# Shaping a minibinder around a tyrosine on a plant oxidoreductase

A tyrosine sits on a loop of our target, an NADP-dependent oxidoreductase domain-containing protein from a flowering plant. A 70-residue minibinder meets it with both a strand and a helix. Every structure and outcome here is computed, and none is measured.

The target: MAMMMELNNGLKMPIMGLGVWRMEGKSIRDLILNAIKIGYRHFDCAADYKNEAEVGEALAEAFQTGLVKREDLFVTTKLWNSDHGHVVEACKDSLKKLQLEYLDLYLVHFPIATKHTGVGATASALDQDGVLEIDTTISLETTWHAMEDLVSMGLVRSIGISNYDIFLTRDCLAYSKVKPAVNQVETHPYFQRDSLVKFCQKHGICVTAHTPLGGAAANTEWFGSVSCLDDPVLKVR

The starting binder: MSLPIFANVGVDVEDDDDDERYRAATGIARNLDTGTTIRLSLDGPNLSLVEALEAAFEIGQRVIERLRKR

Predicted structure:
């Protein structure tokens, strides 16, 4: 039985999620099917992981063989930066790849609108100087209202944000008609976000932490230079 | 205000060419009400996919249980 938490809209989310970043090809099928057999019920995807289609094929197989029912899974995915002005199309593209009729949770992956590169292309367009092309014509408010439309359309059950700081989260509360259910942030021991977490909790926003891919690898300098003496290191056998 | 921090776990592919090997991803969870921090760093690289998934599941459950004991 999965441990559940209640979101600010009354819906329930499994507290433990499996992130699928950097899993590609045939490894995705085995990952998903075995994870379901073990007891995982929440999959944390994103358009930018470039593996939604492979996840979708595995999910479809799991449903067809009776391994799990759609209503027993919680599936999260995320809007990529280049699609801030094309939210409905991007959500439908993710649903098509995942082979789902609805998402349980859809997140704005980063509070950064970048140049649109075509739905499904999840690219980071750079200018001639190698600088990220940000789209200053699309506000976070515009993006959020399109996210709210997804709820009205029945395409997503809950919507949230990711990588928003306290000021951006406060602004989101000010312009939202549907409060974000989740703010997913990167958390590790030397970049604590206590003020943001307390603010979100006070306003009914569930704070989720994601393990960055290569959390150890991407943060090895920070993680390796900090002793883990305060907590036990669990050995995987 | 008793809501624990969500525990996101995962697996990493360590060697993707000949023998796919995995490890459970490091997760960090904190209960802000108690100040308890649980850090997990896994140094067991040569697991099958199923072993890595089982280890991550067990670790995630332990983290959730520890945070809820408040």
């Amino acid at each position: 039985m999965a441990m559940m938490m209640e979101l600010n809209n009354g819906l329930k989310m499994p507290i433990m999620g499996l992130g699928v970043w950097r899993m590609e090809g045939k490894s995705i099928r085995d990952l998903i099917l075995n994870a379901i057999k073990i007891g995982y019920r929440h999959f944390d995807c994103a358009a930018d992981y470039k593996n939604e289609a492979e996840v979708g094929e595995a999910l479809a197989e799991a449903f067809q063989t009776g391994l799990v029912k759609r209503e027993d899974l919680f599936v999260t995915t995320k809007l990529w930066n280049s699609d801030h002005g094309h939210v409905v199309e991007a959500c439908k593209d993710s649903l098509k790849k995942l082979q789902l009729e609805y998402l349980d949770l859809y997140l704005v992956h980063f509070p950064i609108a970048t140049k649109h590169t075509g739905v499904g292309a999840t690219a980071s367009a750079l200018d001639q100087d190698g600088v990220l092309e940000i789209d200053t014509t699309i506000s976070l408010e515009t993006t959020w209202h399109a996210m709210e439309d997804l709820v009205s359309m029945g395409l997503v059950r809950s919507i949230g944000i990711s990588n928003y700081d306290i000021f951006l989260t406060r602004d989101c509360l000010a312009y939202s008609k549907v409060k974000p259910a989740v703010n997913q942030v990167e958390t590790h021991p030397y970049f604590q976000r206590d003020s943001l977490v307390k603010f979100c909790q006070k306003h009914g926003i569930c704070v989720t932490a994601h393990t960055p891919l290569g959390g150890a690898a991407a943060n090895t300098e920070w993680f390796g230079s900090v002793s883990c003496l305060d907590d036990p290191v669990l050995k995987v056998r | 205000m008793s809501l624990p921090i969500f525990a996101n776990v995962g697996v990493d592919v360590e060697d993707d060419d000949d023998d796919e090997r995995y490890r459970a991803a490091t997760g960090i969870a904190r209960n802000l009400d108690t100040g308890t921090t649980i850090r997990l760093s896994l140094d067991g690289p040569n697991l099958s996919l199923v072993e890595a998934l089982e280890a991550a599941f067990e670790i995630g459950q332990r983290v959730i249980e520890r945070l809820r004991k408040r």

That tyrosine is the target's Tyr40, touched by the binder's Val9, Leu53 and Phe57. Nearby, the binder's first strand pairs with the target backbone from Ile15 to Gly19. Each design changes the baseline, meaning the best binder so far. Changes come in groups, so explanations are inferences.

## L32N and Q61L

What comes of a polar loop residue and a greasier helix? The design comes out ahead in the prediction and becomes the baseline. Leu32 lay against the target's Val197 and Gln201, while Asn32 hydrogen-bonds to Val207's backbone and, through its own backbone, to Gln201. Leu61 settles against target Met16, which glutamine only grazed, a plausible hydrophobic match.

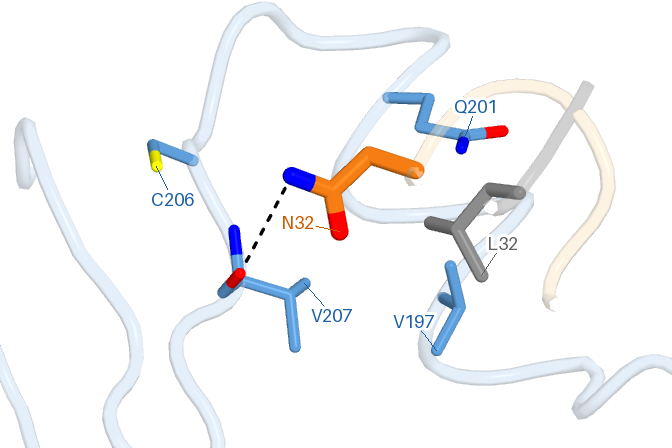
L32N near target Gln201 and Val207, with the old binder overlaid on the new pose, the old side chain gray, the new one orange and target residues blue. Here and below, any dashes link polar atoms that lie close in one sampled model; a bond that most other predictions lack is treated as absent in the text.

## N8Y and D19Y

How do two tyrosines fare? The pair is predicted to be harmful. On the first strand, Asn8 hydrogen-bonded to the target's Asp44 and His210, and Tyr8 merely rests against them, a possible cost. Loop position 19 has no lasting target contact either way.

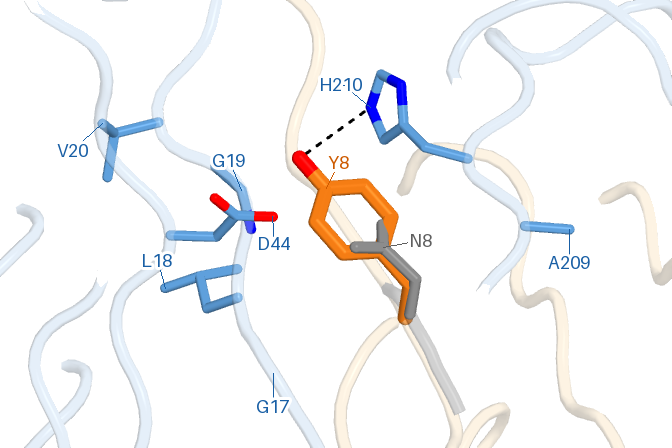
N8Y beside target Asp44 and His210.

## A7H, G10Q, E20Y and R30Q

What about changing two strands and the loop between them? This design comes out behind in the prediction. His7 loses alanine's backbone bonds to target Ile15 and Gly17, suggesting disturbed strand pairing. Tyr20 drops glutamate's hydrogen bond to target Ser27, Gln30 leaves target Val197, and Gln10 makes only glancing contacts.

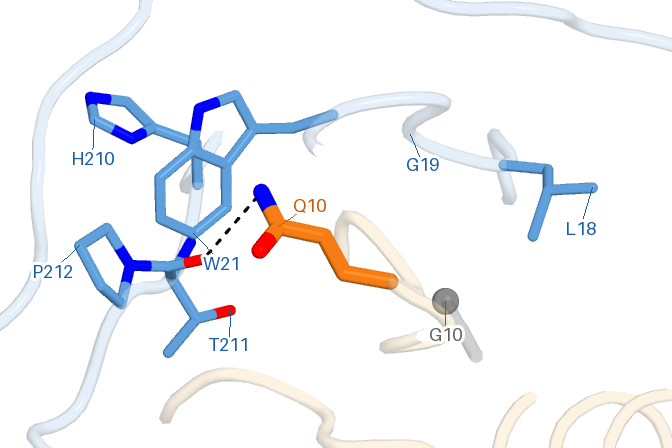
G10Q near target Gly19, Trp21 and His210.

## N31G, R39H and F57Y

How do two smaller strand residues and a hydroxyl on the helix do? Together they are predicted to be harmful. Tyr57 keeps phenylalanine's contacts, His39 trades the target's Phe223 for Pro189, and Gly31 loses a faint touch on target Gln201. Glycine may loosen the second strand, whose contacts with target Val197 and Ala209 disappear.

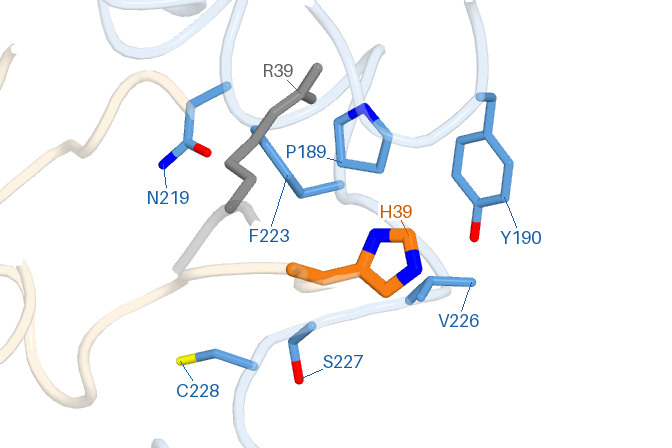
R39H near target Pro189 and Phe223.

## S2L and R30V

Does the target take to two more hydrophobic side chains? The changes are predicted to be helpful and join the baseline. Ser2 reached only the target's Glu6, but Leu2 adds Met4 and Lys12, and the binder's Met1 now pairs backbones with target Ala2 and Met4. Val30, a natural strand former, moves from arginine's partner, target Val197, to Val207.

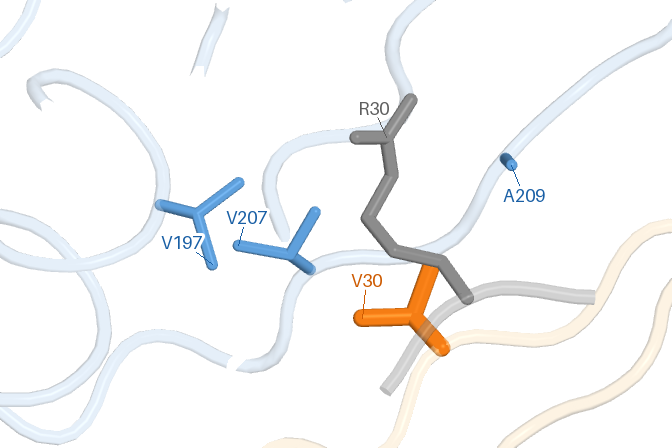
R30V among target Val197, Val207 and Ala209.

## L2V, P4A, I5A and T26S

What happens when four side chains shrink? The prediction puts the design behind. Val2 loses leucine's hold on the target's Met4, Glu6 and Lys12, and the neighbouring backbone pairing vanishes, so reach may matter here. Positions 4, 5 and 26 only skim the target, before and after.

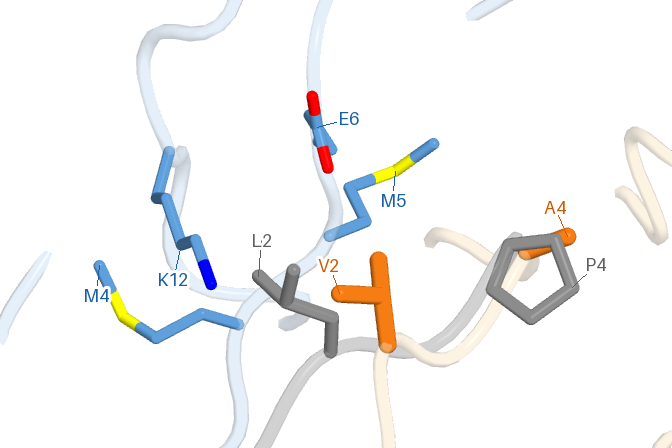
L2V and P4A near target Met4, Met5, Glu6 and Lys12.

## F57I and G60W

Can the helix's aromatic bulk move along one turn? The move is predicted to be very harmful. Phe57 covered the target's Met16, Ile38, Gly39 and Tyr40. Ile57 keeps only Met16 and Tyr40, without the backbone bond to the latter. Trp60 reaches Met16 but may crowd a spot where glycine took no room.

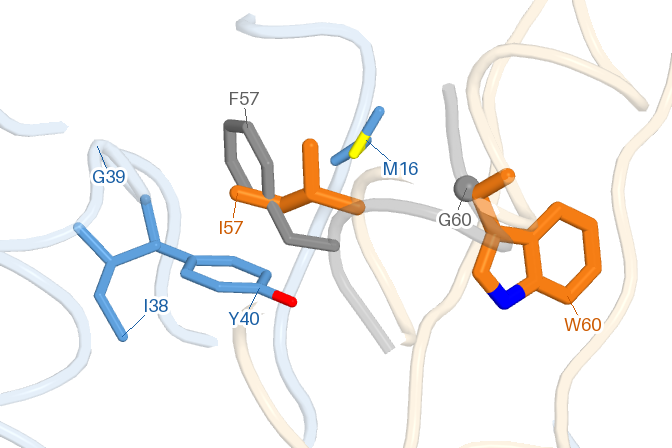
F57I and G60W near target Met16, Ile38 and Tyr40.

## N8Y, G10T and I28T

How does Tyr8 do with two threonines? This combination comes out ahead in the prediction and is the new baseline. The ring gives up asparagine's bond to target Asp44 but spreads over Gly19, Asp44, Ala209 and His210. Thr10 brushes target Trp21, and Thr28 keeps target Ala209 while losing Phe223. Since N8Y also appeared in a losing design, its value may depend on its companions.

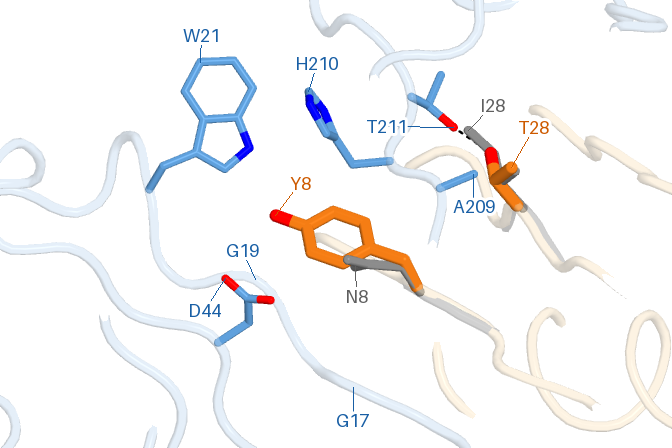
N8Y and I28T near target Asp44, Ala209 and His210.

## A7F, N32M, R39L and V50Y

What do four bulky, largely nonpolar residues bring? The design lands far behind in the prediction. Phe7 loses the backbone bond to target Ile15, and Met32 the bond to target Val207. The binder's N-terminal pairing goes too. Leu39 gains target Pro189 and Phe223 in place of Trp222, and Tyr50 adds target Ile38, but extra packing apparently cannot replace those bonds.

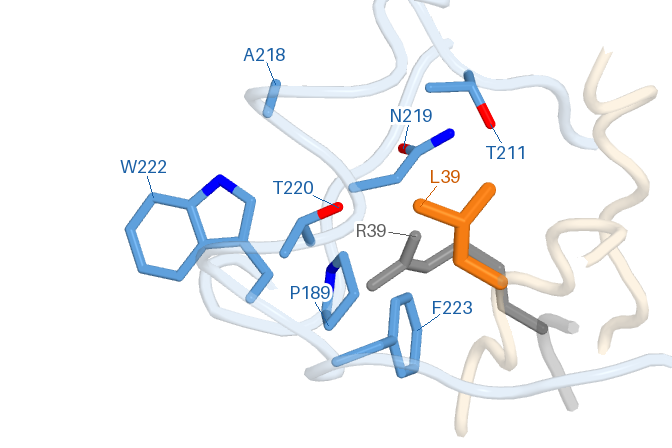
R39L near target Pro189, Thr211, Trp222 and Phe223.

## Y8N and V9F

What if the strand's ring moves one position along? That is predicted to be harmful. Asn8 regains its bond to target Asp44 but surrenders tyrosine's broad contact. Phe9 keeps the strand pairing yet loses valine's contacts with target Leu18 and Tyr40, perhaps because a rigid ring fits poorly.

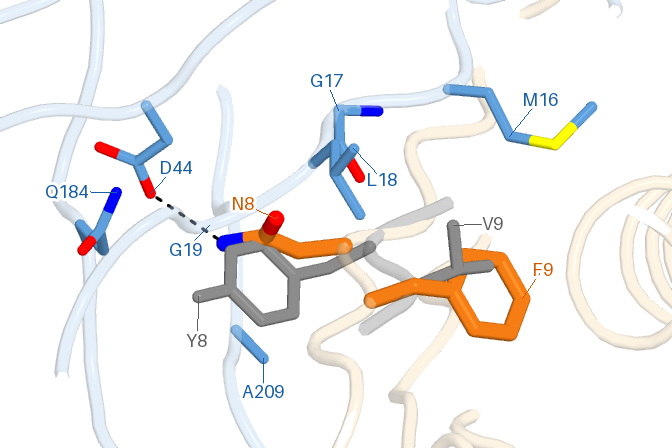
Y8N and V9F near target Met16, Leu18 and Asp44.

## T34N, R39H and F57E

How do a loop asparagine, a strand histidine and a helix glutamate fare? They come out behind in the prediction. Glu57 loses target Ile38 and Gly39 and brings charge beside Met16, probably a poor match. His39 hydrogen-bonds to target Thr211 but leaves Trp222, while position 34 stays peripheral.

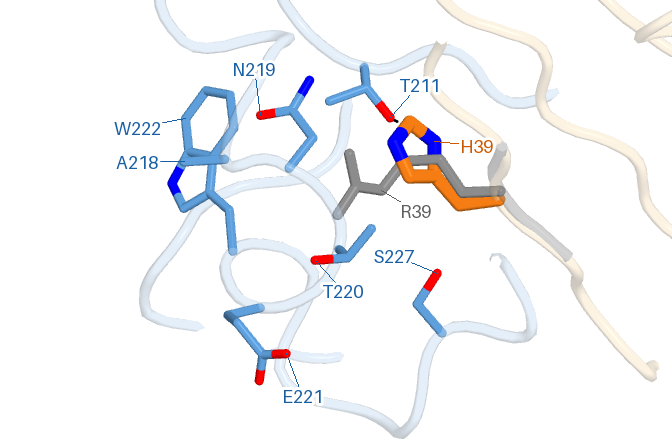
R39H near target Thr211 and Trp222.

## G35K and I38P

Can the third strand take lysine and proline? The pair is predicted to be severely harmful. Neither position has much target contact before or after. Proline lacks the backbone NH used in sheet pairing, so the trouble may lie in the binder's fold. The binder also moves, losing its N-terminal pairing and bringing Arg39 near the target's like-charged Arg22.

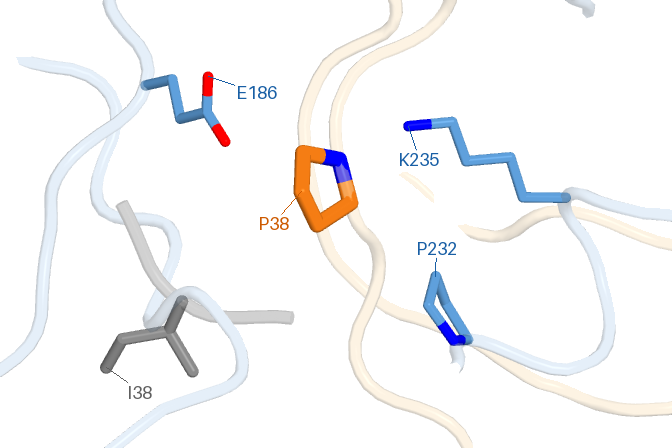
I38P near target Glu186, with the old binder overlaid on the new pose.

## I5M, V13A and F57G

What follows from two strand swaps and a helix glycine? The design falls behind in the prediction. Gly57 keeps the backbone bond to target Tyr40 but none of the ring's packing, and glycine tends to weaken helices. Ala13 loses target Met23, while the binder's Met5 stays as marginal as isoleucine was.

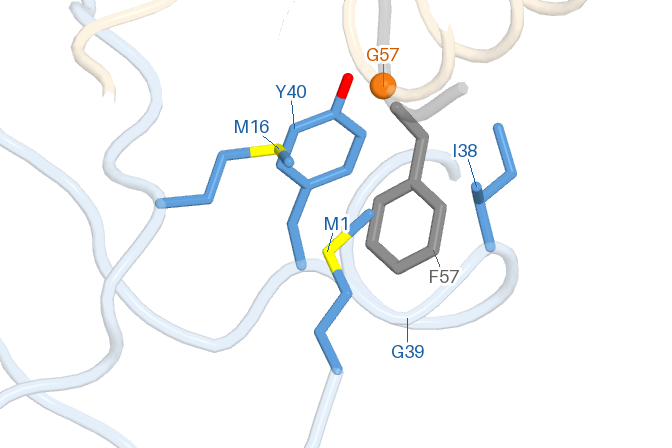
F57G near target Met16, Ile38, Gly39 and Tyr40.

## V9L, V11I, R23K and S41T

Do four conservative strand swaps matter? They are predicted to be helpful and are carried forward. Leu9 loses target Leu18 but retains Met16, Tyr40 and the strand pairing. Ile11 grazes target Met23 and Leu31, Lys23 has no lasting contact, and Thr41 drops serine's bond to target Ala218. These contacts do not readily explain the gain.

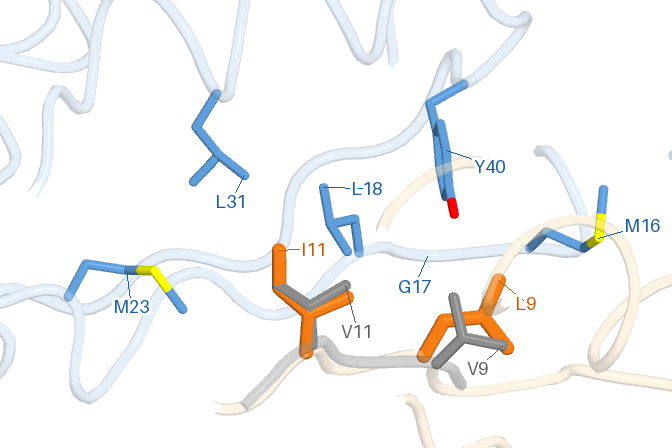
V9L and V11I near target Met16, Met23, Leu31 and Tyr40.

## A7I and E54A

What about a larger strand residue and a smaller helix one? This design comes out behind in the prediction. Ile7 preserves the backbone bonds to target Ile15 and Gly17 but adds no packing. Ala54 falls short of target Ile38, where glutamate's longer chain rested, which may contribute.

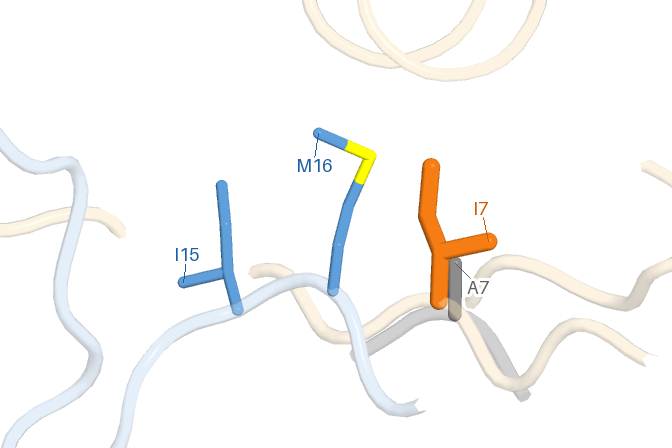
A7I beside target Ile15 and Met16.

## M1E, D19Y, T37I and G44A

How do changes to two loops and the third strand play out? The design comes out ahead in the prediction and becomes the baseline. Glu1 loses methionine's contact with target Met3 but keeps the backbone pairing. Tyr19 now rests on target Ser27, Ile37 only skims the target, and Ala44 stays clear. As the binder resettles, its Asp12 and Asp16 form salt bridges with target Arg22, a possible source of the gain.

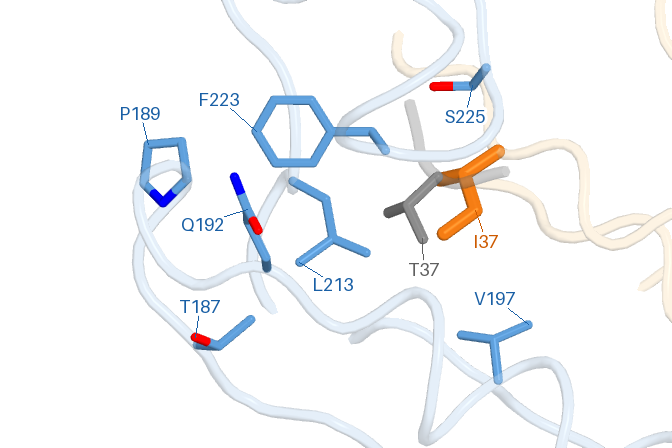
T37I near target Val197 and Phe223.

## What this target wants

That last design is the best overall, far ahead of the start in the prediction, with a confidently modelled interface.

The final binder: ELLPIFAYLTIDVEDDDDYERYKAATGTAVNNDTGTIIRLTLDAPNLSLVEALEAAFEIGLRVIERLRKR

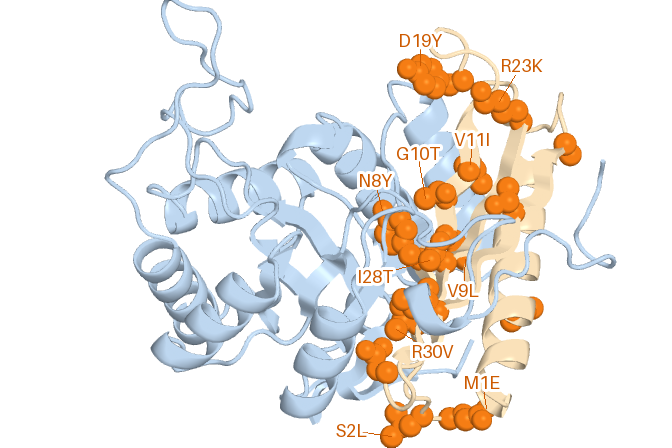
The final complex, with the target pale blue, the binder pale orange and side chains that differ from the start as orange spheres.

The predictions favor a binder strand paired with the target's Ile15 to Gly19, with small Ala7 and aliphatic valine or leucine at position 9. Beside them, the binder's Phe6 lies against target His42 and Thr208, and Tyr8, in suitable company, covers target Asp44 and His210. On the binder's helix, hydrophobic Leu53, Phe57 and Leu61 cover the patch formed by the target's Met16, Ile38 and Tyr40. Every design replacing Phe57 falls behind, though each carries other changes.

At the edges, the favored binders have Leu2 reaching target Met4, nonpolar Val30 and hydrogen-bonding Asn32 at target Val207, and acidic residues near target Arg22. The predictions lean against larger residues at binder position 7, a ring at 9, tryptophan at 60 and proline in the third strand, and against buying extra packing at the cost of backbone hydrogen bonds.